Changing a nanobody against replication protein A

The target is replication protein A from Methanococcus maripaludis, possibly a single domain of it: MNYKISELMPNLSGTINAEVVAAYPKKEFSRKDGTKGQLKSLFLKDDTGSIRGTLWNELADFEVKKGDIAEVSGYVKQGYSGLEISVDNIGIIEKSLEHHHHHH

The starting nanobody, numbered sequentially rather than by an antibody scheme: QVQLQESGGGLVQAGGSLRLSCAASGSTSRIRAMGWYRQAPGKQRELVAVIVSSGTDYADSVKGRFTISRDNAKNTVYLQMDSLRPEDTAVYYCNALVLGVEPVNYWGQGTQVTVSS

Predicted starting complex, target first:
């Protein structure tokens, strides 16, 4: 089911269509068992609100940039600063409406 | 503020049905979403069903057996539970998401549902 961001509730699994307001650099982390993981944080918005999203492990390699319109599916959890979405699937619906090809 | 009162829990045999009700009172005009959660002994609380302006959604474990609905005139949300199984045994909590400067979730006290085999 597609949700508006302002409709998200704790422990909900769902899909949003959102603009990527920011895509932060990929980060590595160490787990308790000594293995490495990676993540990429996104800041997402629609016409009703905004939410932070996290792309875990192999999803952190997904190419996404500011201005993309994305379909994001995942699990909503209560984070330190409010609700967050732990992303389990992402796709680009639309590249930025303005192509920033400023070679000319 | 918003207060939530659940009712309709009880003991039922497997395959049976129950209907839970959650009456909302207080400042209900800013309710954005309502839902049912459940918590079984020794388990984390899980979402069961949600009703928002865009529609309804369900946990996979209850799809096709449970139906959430709302009577806006009574500020009441319902959970119709059919084909009940022993694993549905839990305390069921109503939740309302209320918009304001920051969104706030309000919880009811819970109602026990026990499904015997």
């Amino acid at each position: 089911m597609n949700y508006k961001i302002s409709e998200l509730m704790p422990n909900l699994s769902g899909t949003i269509n959102a603009e990527v307001v920011a895509a932060y650099p990929k980060k590595e982390f160490s787990r308790k068992d000594g293995t490495k993981g990676q993540l990429k944080s996104l800041f997402l918005k629609d016409d009703t609100g905004s939410i932070r999203g996290t792309l875990w492990n192999e999803l952190a390699d997904f190419e996404v940039k500011k201005g993309d319109i994305a379909e994001v599916s995942g699990y909503v959890k209560q984070g330190y600063s409010g609700l967050e979405i732990s992303v389990d699937n992402i796709g680009i619906i639309e590249k930025s409406l303005e192509h920033h090809h400023h070679h000319h | 503020q918003v207060q939530l009162q659940e009712s309709g829990g009880g003991l039922v045999q497997a395959g049976g049905s129950l209907r839970l009700s959650c009456a909302a009172s207080g400042s209900t005009s800013r309710i954005r979403a309502m839902g049912w959660y459940r918590q079984a002994p020794g388990k984390q609380r899980e979402l069961v069903a949600v009703i928002v302006s865009s529609g309804t959604d369900y946990a996979d474990s209850v799809k096709g057996r449970f139906t959430i609905s709302r009577d806006n005139a009574k500020n009441t949300v319902y959970l119709q539970m059919d084909s009940l199984r022993p694993e549905d045994t839990a305390v069921y909590y109503c939740n309302a998401l209320v918009l304001g400067v920051e969104p706030v979730n309000y919880w009811g006290q819970g109602t026990q549902v026990t499904v015997s085999s």

All structures and binding effects here are computed predictions, not experimental observations.

1. The binder's D57, in CDR2, lies against target M1 and Y3 and hydrogen-bonds to Y3. What does a change of D to W at position 57 do? It is predicted to be deleterious, and the mutant has no reliable placement on the target. The large indole may not fit where the short aspartate sat. The starting design stays the best so far.

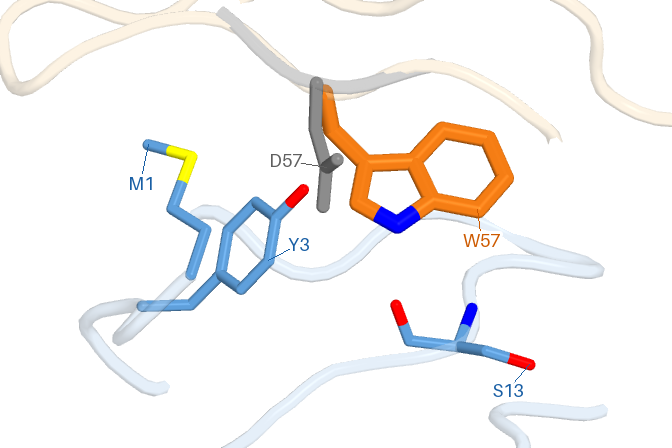
D to W at position 57, overlaid on the earlier pose near target M1, Y3 and S13, with the old side chain gray, the new one orange and target residues blue. The close-ups each come from a single predicted structure, whose polar contacts are dashed; the text goes by what most predictions agree on, which may be fewer bonds.

2. Also in CDR2, the binder's G55 only grazes target M1. How does G to N at position 55 fare? This mutant is expected to be a weaker binder, with an uncertain pose, and is set aside. Glycine allows backbone angles that other residues find costly, and the loop may rely on that freedom or lack room for a side chain.

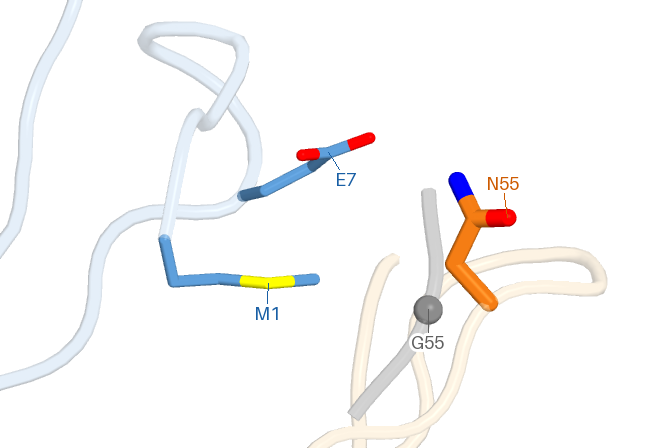
G to N at position 55, with target M1 and E7.

3. The binder's V52 rests on E7, in a target helix, and its neighbor S53 hydrogen-bonds to the same glutamate. What follows from V to L at position 52 together with S to H at position 53? The pair is predicted to be deleterious and is dropped. No dependable pose emerges. Larger side chains may crowd E7, though either change could be responsible.

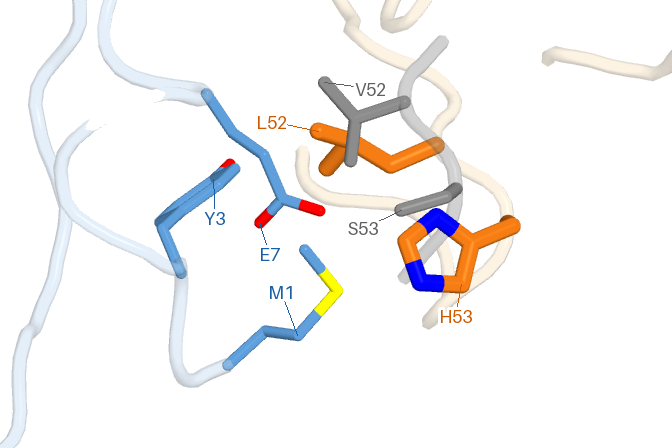
V to L at position 52 and S to H at position 53, with target M1, Y3 and E7.

4. S54 of the binder's CDR2 makes both backbone and side-chain hydrogen bonds with target E7. What about S to D at position 54? A weaker binder is expected, its position on the target is unresolved, and the serine stays. A negative charge beside a glutamate probably brings repulsion where a hydroxyl could donate a hydrogen bond.

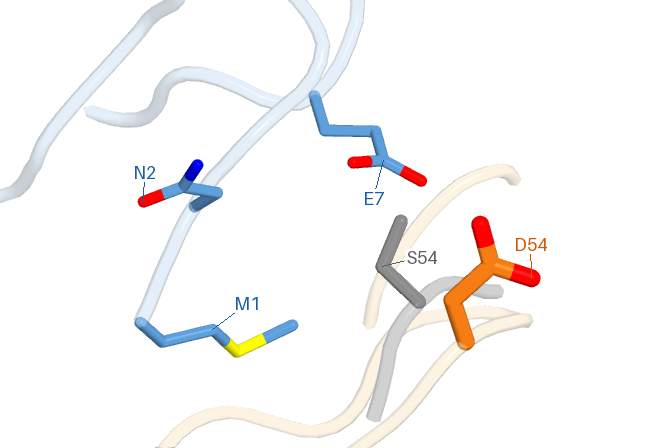
S to D at position 54, with target M1, N2 and E7.

5. In CDR1, the binder's G35 lies just within reach of target M9. What is the effect of G to S at position 35? The change is predicted to be deleterious and is not kept. The pose becomes unreliable, perhaps because even a small polar side chain intrudes on the space for the hydrophobic methionine.

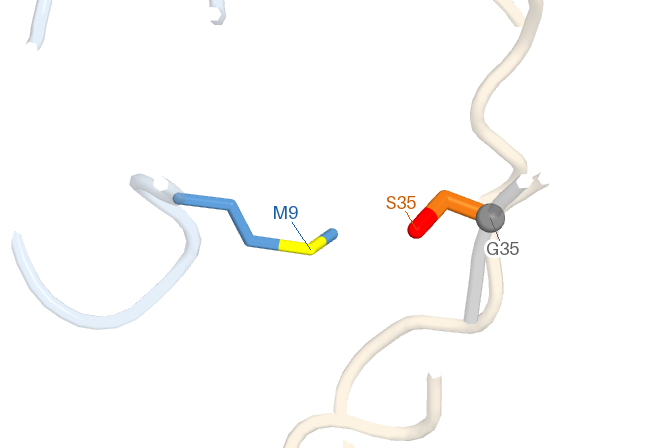
G to S at position 35, with target M9.

6. In CDR3, the binder's L99 brushes target S6, while E102 has no lasting contact. How does the design respond to L to P at position 99 and E to P at position 102? Together they are predicted to be beneficial, and the mutant becomes the best design so far. P99 settles against S6 and P102 lightly meets target G82, although the binder's D57 stops packing against M1 and Y3. Prolines restrict the backbone and may hold the loop in a suitable shape, but neither can be credited alone.

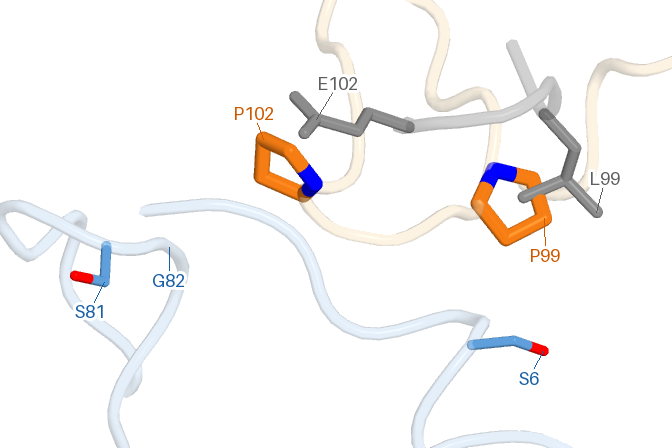
L to P at position 99 and E to P at position 102, with target S6, S81 and G82.

7. The binder's V52 now sits against both Y3 and E7 of the target. What happens with V to A at position 52? The mutant is expected to bind more weakly than the best design so far, and it lacks a trustworthy pose. Alanine is probably too short to cover the tyrosine ring and the glutamate's carbon chain, so the valine remains.

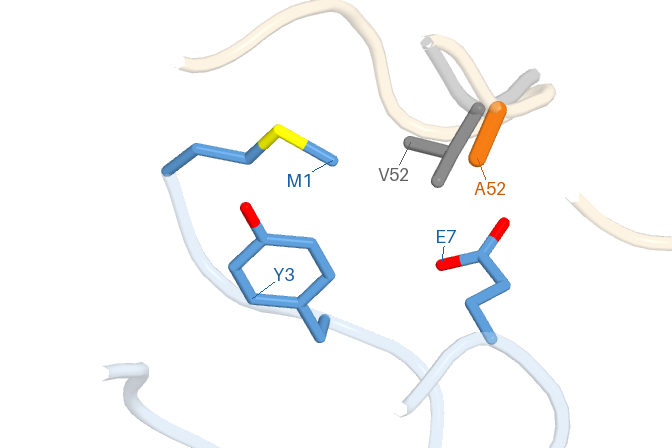
V to A at position 52, with target M1, Y3 and E7.

8. At the base of CDR3, the binder's N95 presses on M9, in a target loop. What comes of N to L at position 95? A stronger binder is expected, and this is now the best design so far. L95 keeps the contact with M9, while the binder's A33 and L97 no longer pack there. Leucine is close to asparagine in size but nonpolar, which likely suits a methionine better.

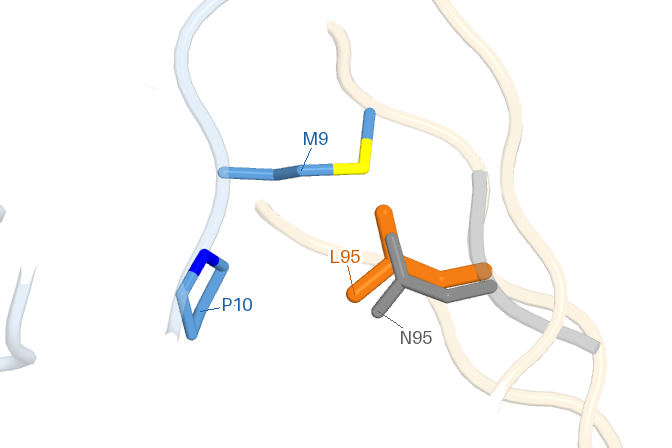
N to L at position 95, with target M9 and P10.

9. The binder's N105, in CDR3, makes only glancing contact with target P10 and Q78. Where does N to S at position 105 lead? The change is predicted to be about neutral and is not carried forward. S105 still skims P10, suggesting that either small polar residue serves at this edge of the interface.

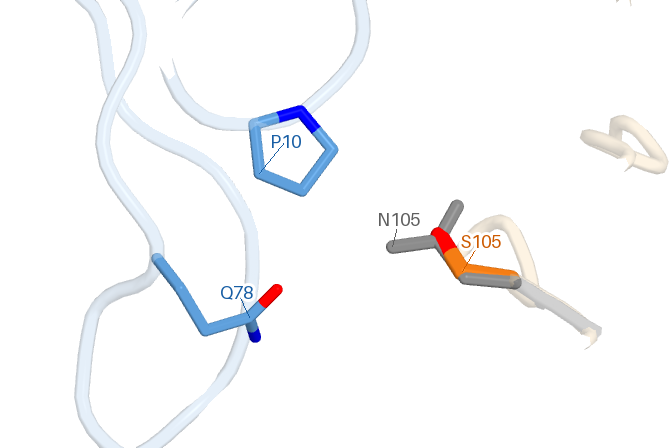
N to S at position 105, with target P10 and Q78.

10. Back in CDR2, the binder's G55 still grazes target M1. What does G to F at position 55 bring? It is predicted to be strongly deleterious, with no credible pose, and the glycine stays. As with asparagine, the loop may lose a backbone shape it needs, and a bulky ring could add crowding.

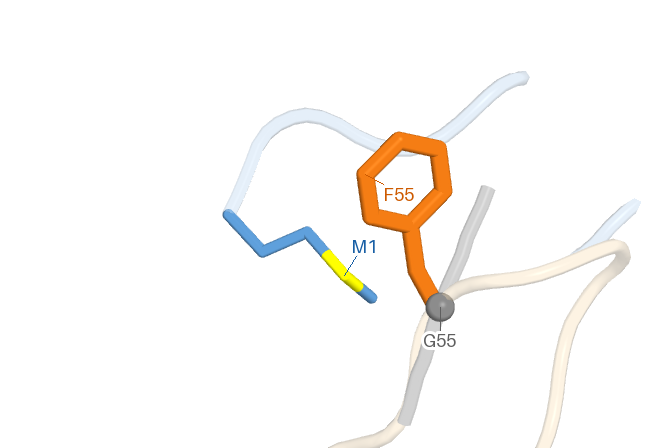
G to F at position 55, overlaid on the earlier pose near target M1.

11. A33, in the binder's CDR1, makes faint contact with target E7 and M9. How does A to F at position 33 turn out? This mutant is expected to be a much weaker binder and is discarded. It cannot be placed with confidence, plausibly because the ring needs more room than the center of the interface offers.

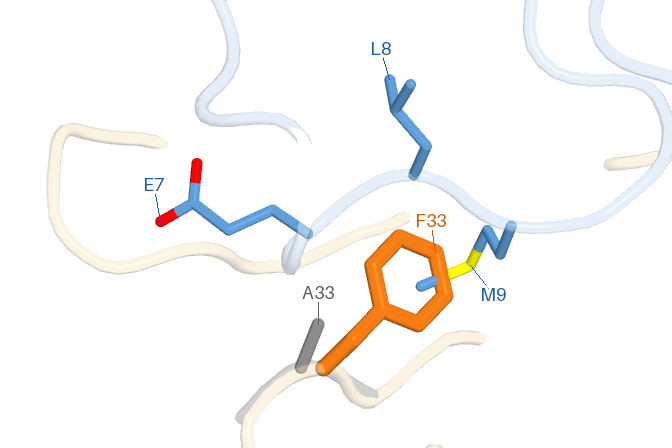
A to F at position 33, overlaid on the earlier pose near target E7, L8 and M9.

12. The binder's L97, in CDR3, leans on target E7. What results from L to G at position 97? The change is predicted to be strongly beneficial, giving a new best design so far. G97 only brushes target S6, but other binder residues gain packing: A33 on E7, L95 on P10 and P102 on G82. The binder's R32 stops packing on E7, and D57 loses its hydrogen bond to Y3. Removing the leucine may let the target's helix sit closer, or let CDR3 bend more favorably.

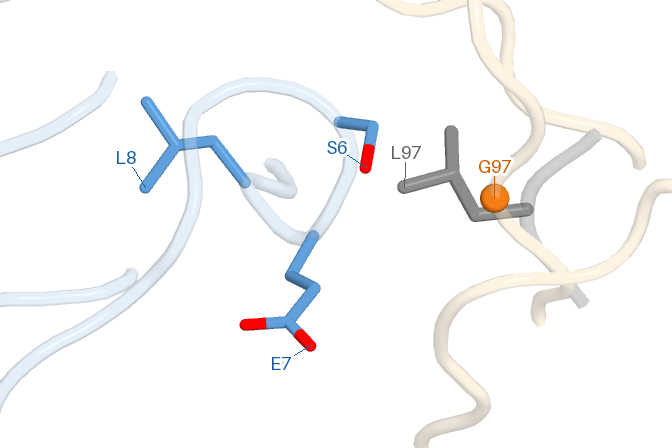
L to G at position 97, with target S6, E7 and L8.

13. Target M9 is lightly touched by the binder's G35 and more firmly by its V50, in CDR2. What is the outcome of G to D at position 35 with V to A at position 50? A much weaker binder is expected, without a reliable pose, so neither change is kept. A charge beside M9 and less nonpolar cover could both hurt. The earlier serine mutant casts suspicion on position 35, but the effects are not separated here.

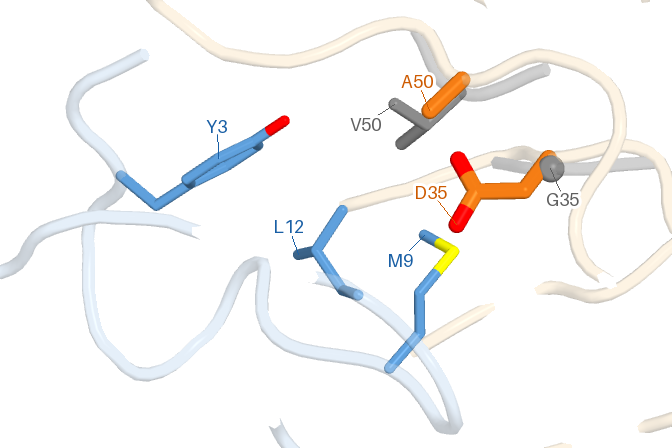
G to D at position 35 and V to A at position 50, overlaid on the earlier pose near target Y3, M9 and L12.

14. The binder's N105 now skims target L8, M9, P10 and L83. What should we expect from N to I at position 105? It is predicted to be deleterious, and the asparagine stays. I105 does pack against P10 and L83, the binder's A33 regains M9, and D57 again hydrogen-bonds to Y3. However, the binder's framework residue Y37 stops packing on M9. That loss might matter, but the contacts do not clearly explain the result.

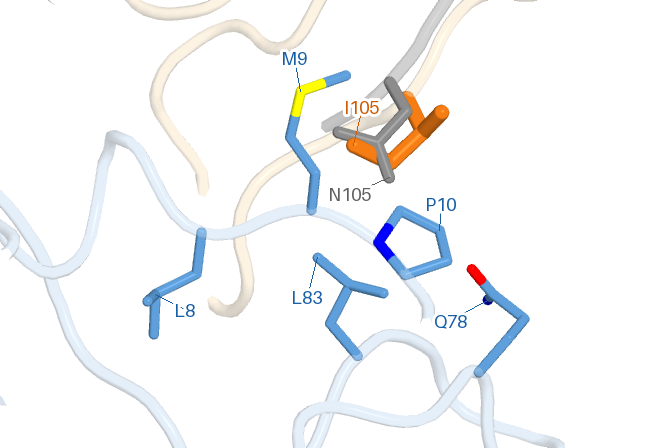
N to I at position 105, with target L8, M9, P10, Q78 and L83.

15. The binder's S53 hydrogen-bonds to target E7, and its L95 lies against M9 and P10. How do S to L at position 53 and L to I at position 95 fare together? The mutant is expected to be a weaker binder and is set aside. L53 merely grazes E7, and I95 keeps M9 but loses P10, although the binder's D57 recovers its bond to Y3. The missing hydroxyl, the differently branched side chain at 95, or both could be the cause.

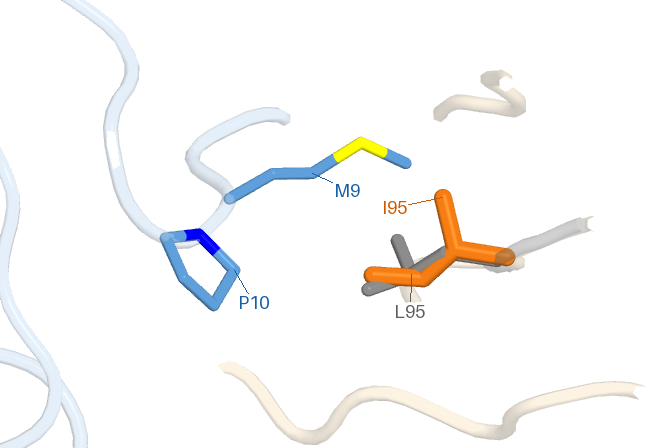
L to I at position 95, with target M9 and P10.

16. While the binder's S53 bonds to target E7, its P103 in CDR3 rests on I5 and S6 of the same helix. What do S to F at position 53 and P to G at position 103 do? The combination is predicted to be strongly deleterious and is not adopted. F53 bonds to E7 only through the backbone, G103 makes no lasting contact, and the binder's P102 comes away from G82 and L83. New contacts from binder A33 to M9, V50 to L12 and the S54 backbone to E7 apparently fail to compensate. A looser CDR3 and the lost hydroxyl are both plausible causes.

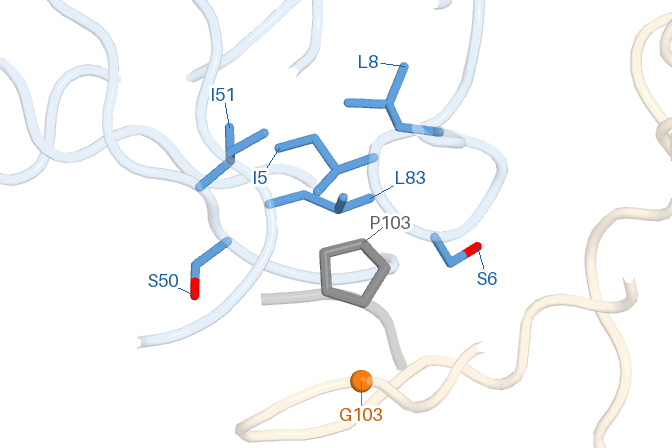
P to G at position 103, with target I5, S6, L8, S50, I51 and L83.

The best design overall is mutant 12, which carries N to L at position 95, L to G at position 97, L to P at position 99 and E to P at position 102. It has a confidently modelled interface and is expected to be a much stronger binder than the start.

Its sequence is: QVQLQESGGGLVQAGGSLRLSCAASGSTSRIRAMGWYRQAPGKQRELVAVIVSSGTDYADSVKGRFTISRDNAKNTVYLQMDSLRPEDTAVYYCLAGVPGVPPVNYWGQGTQVTVSS

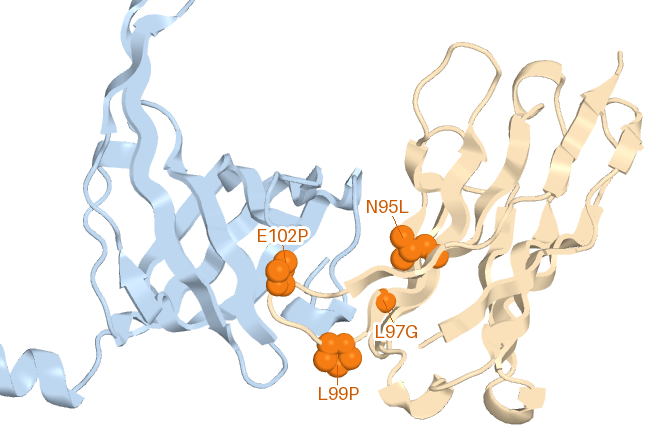
The final complex, with the target pale blue, the binder pale orange and the side chains that differ from the start as orange spheres.

The predictions favor a binder that fits closely around the target's stretch from Y3 to L12. Target M9 and P10 suit nonpolar surfaces, supplied by binder L95, V50 and Y37, with Y37 also hydrogen-bonding to the P10 backbone. The binder's framework L47 covers N11 and L12. Around target E7, the favored arrangement is a small hydrogen-bond donor at binder position 53, an alanine at 33 and a valine at 52 that also reaches Y3. In CDR3, it is glycine at 97 and prolines at 99, 102 and 103, which lie against target I5, S6, G82 and L83, while R32 of CDR1 also rests on S6.

The predictions also favor keeping the binder's glycines at 35 and 55 and a small polar residue at 105. They argue against large aromatics at 33, 55 and 57, a negative charge at 54 beside target E7, and shortening the valine at 52. On this surface, making room appears to help more than adding bulk.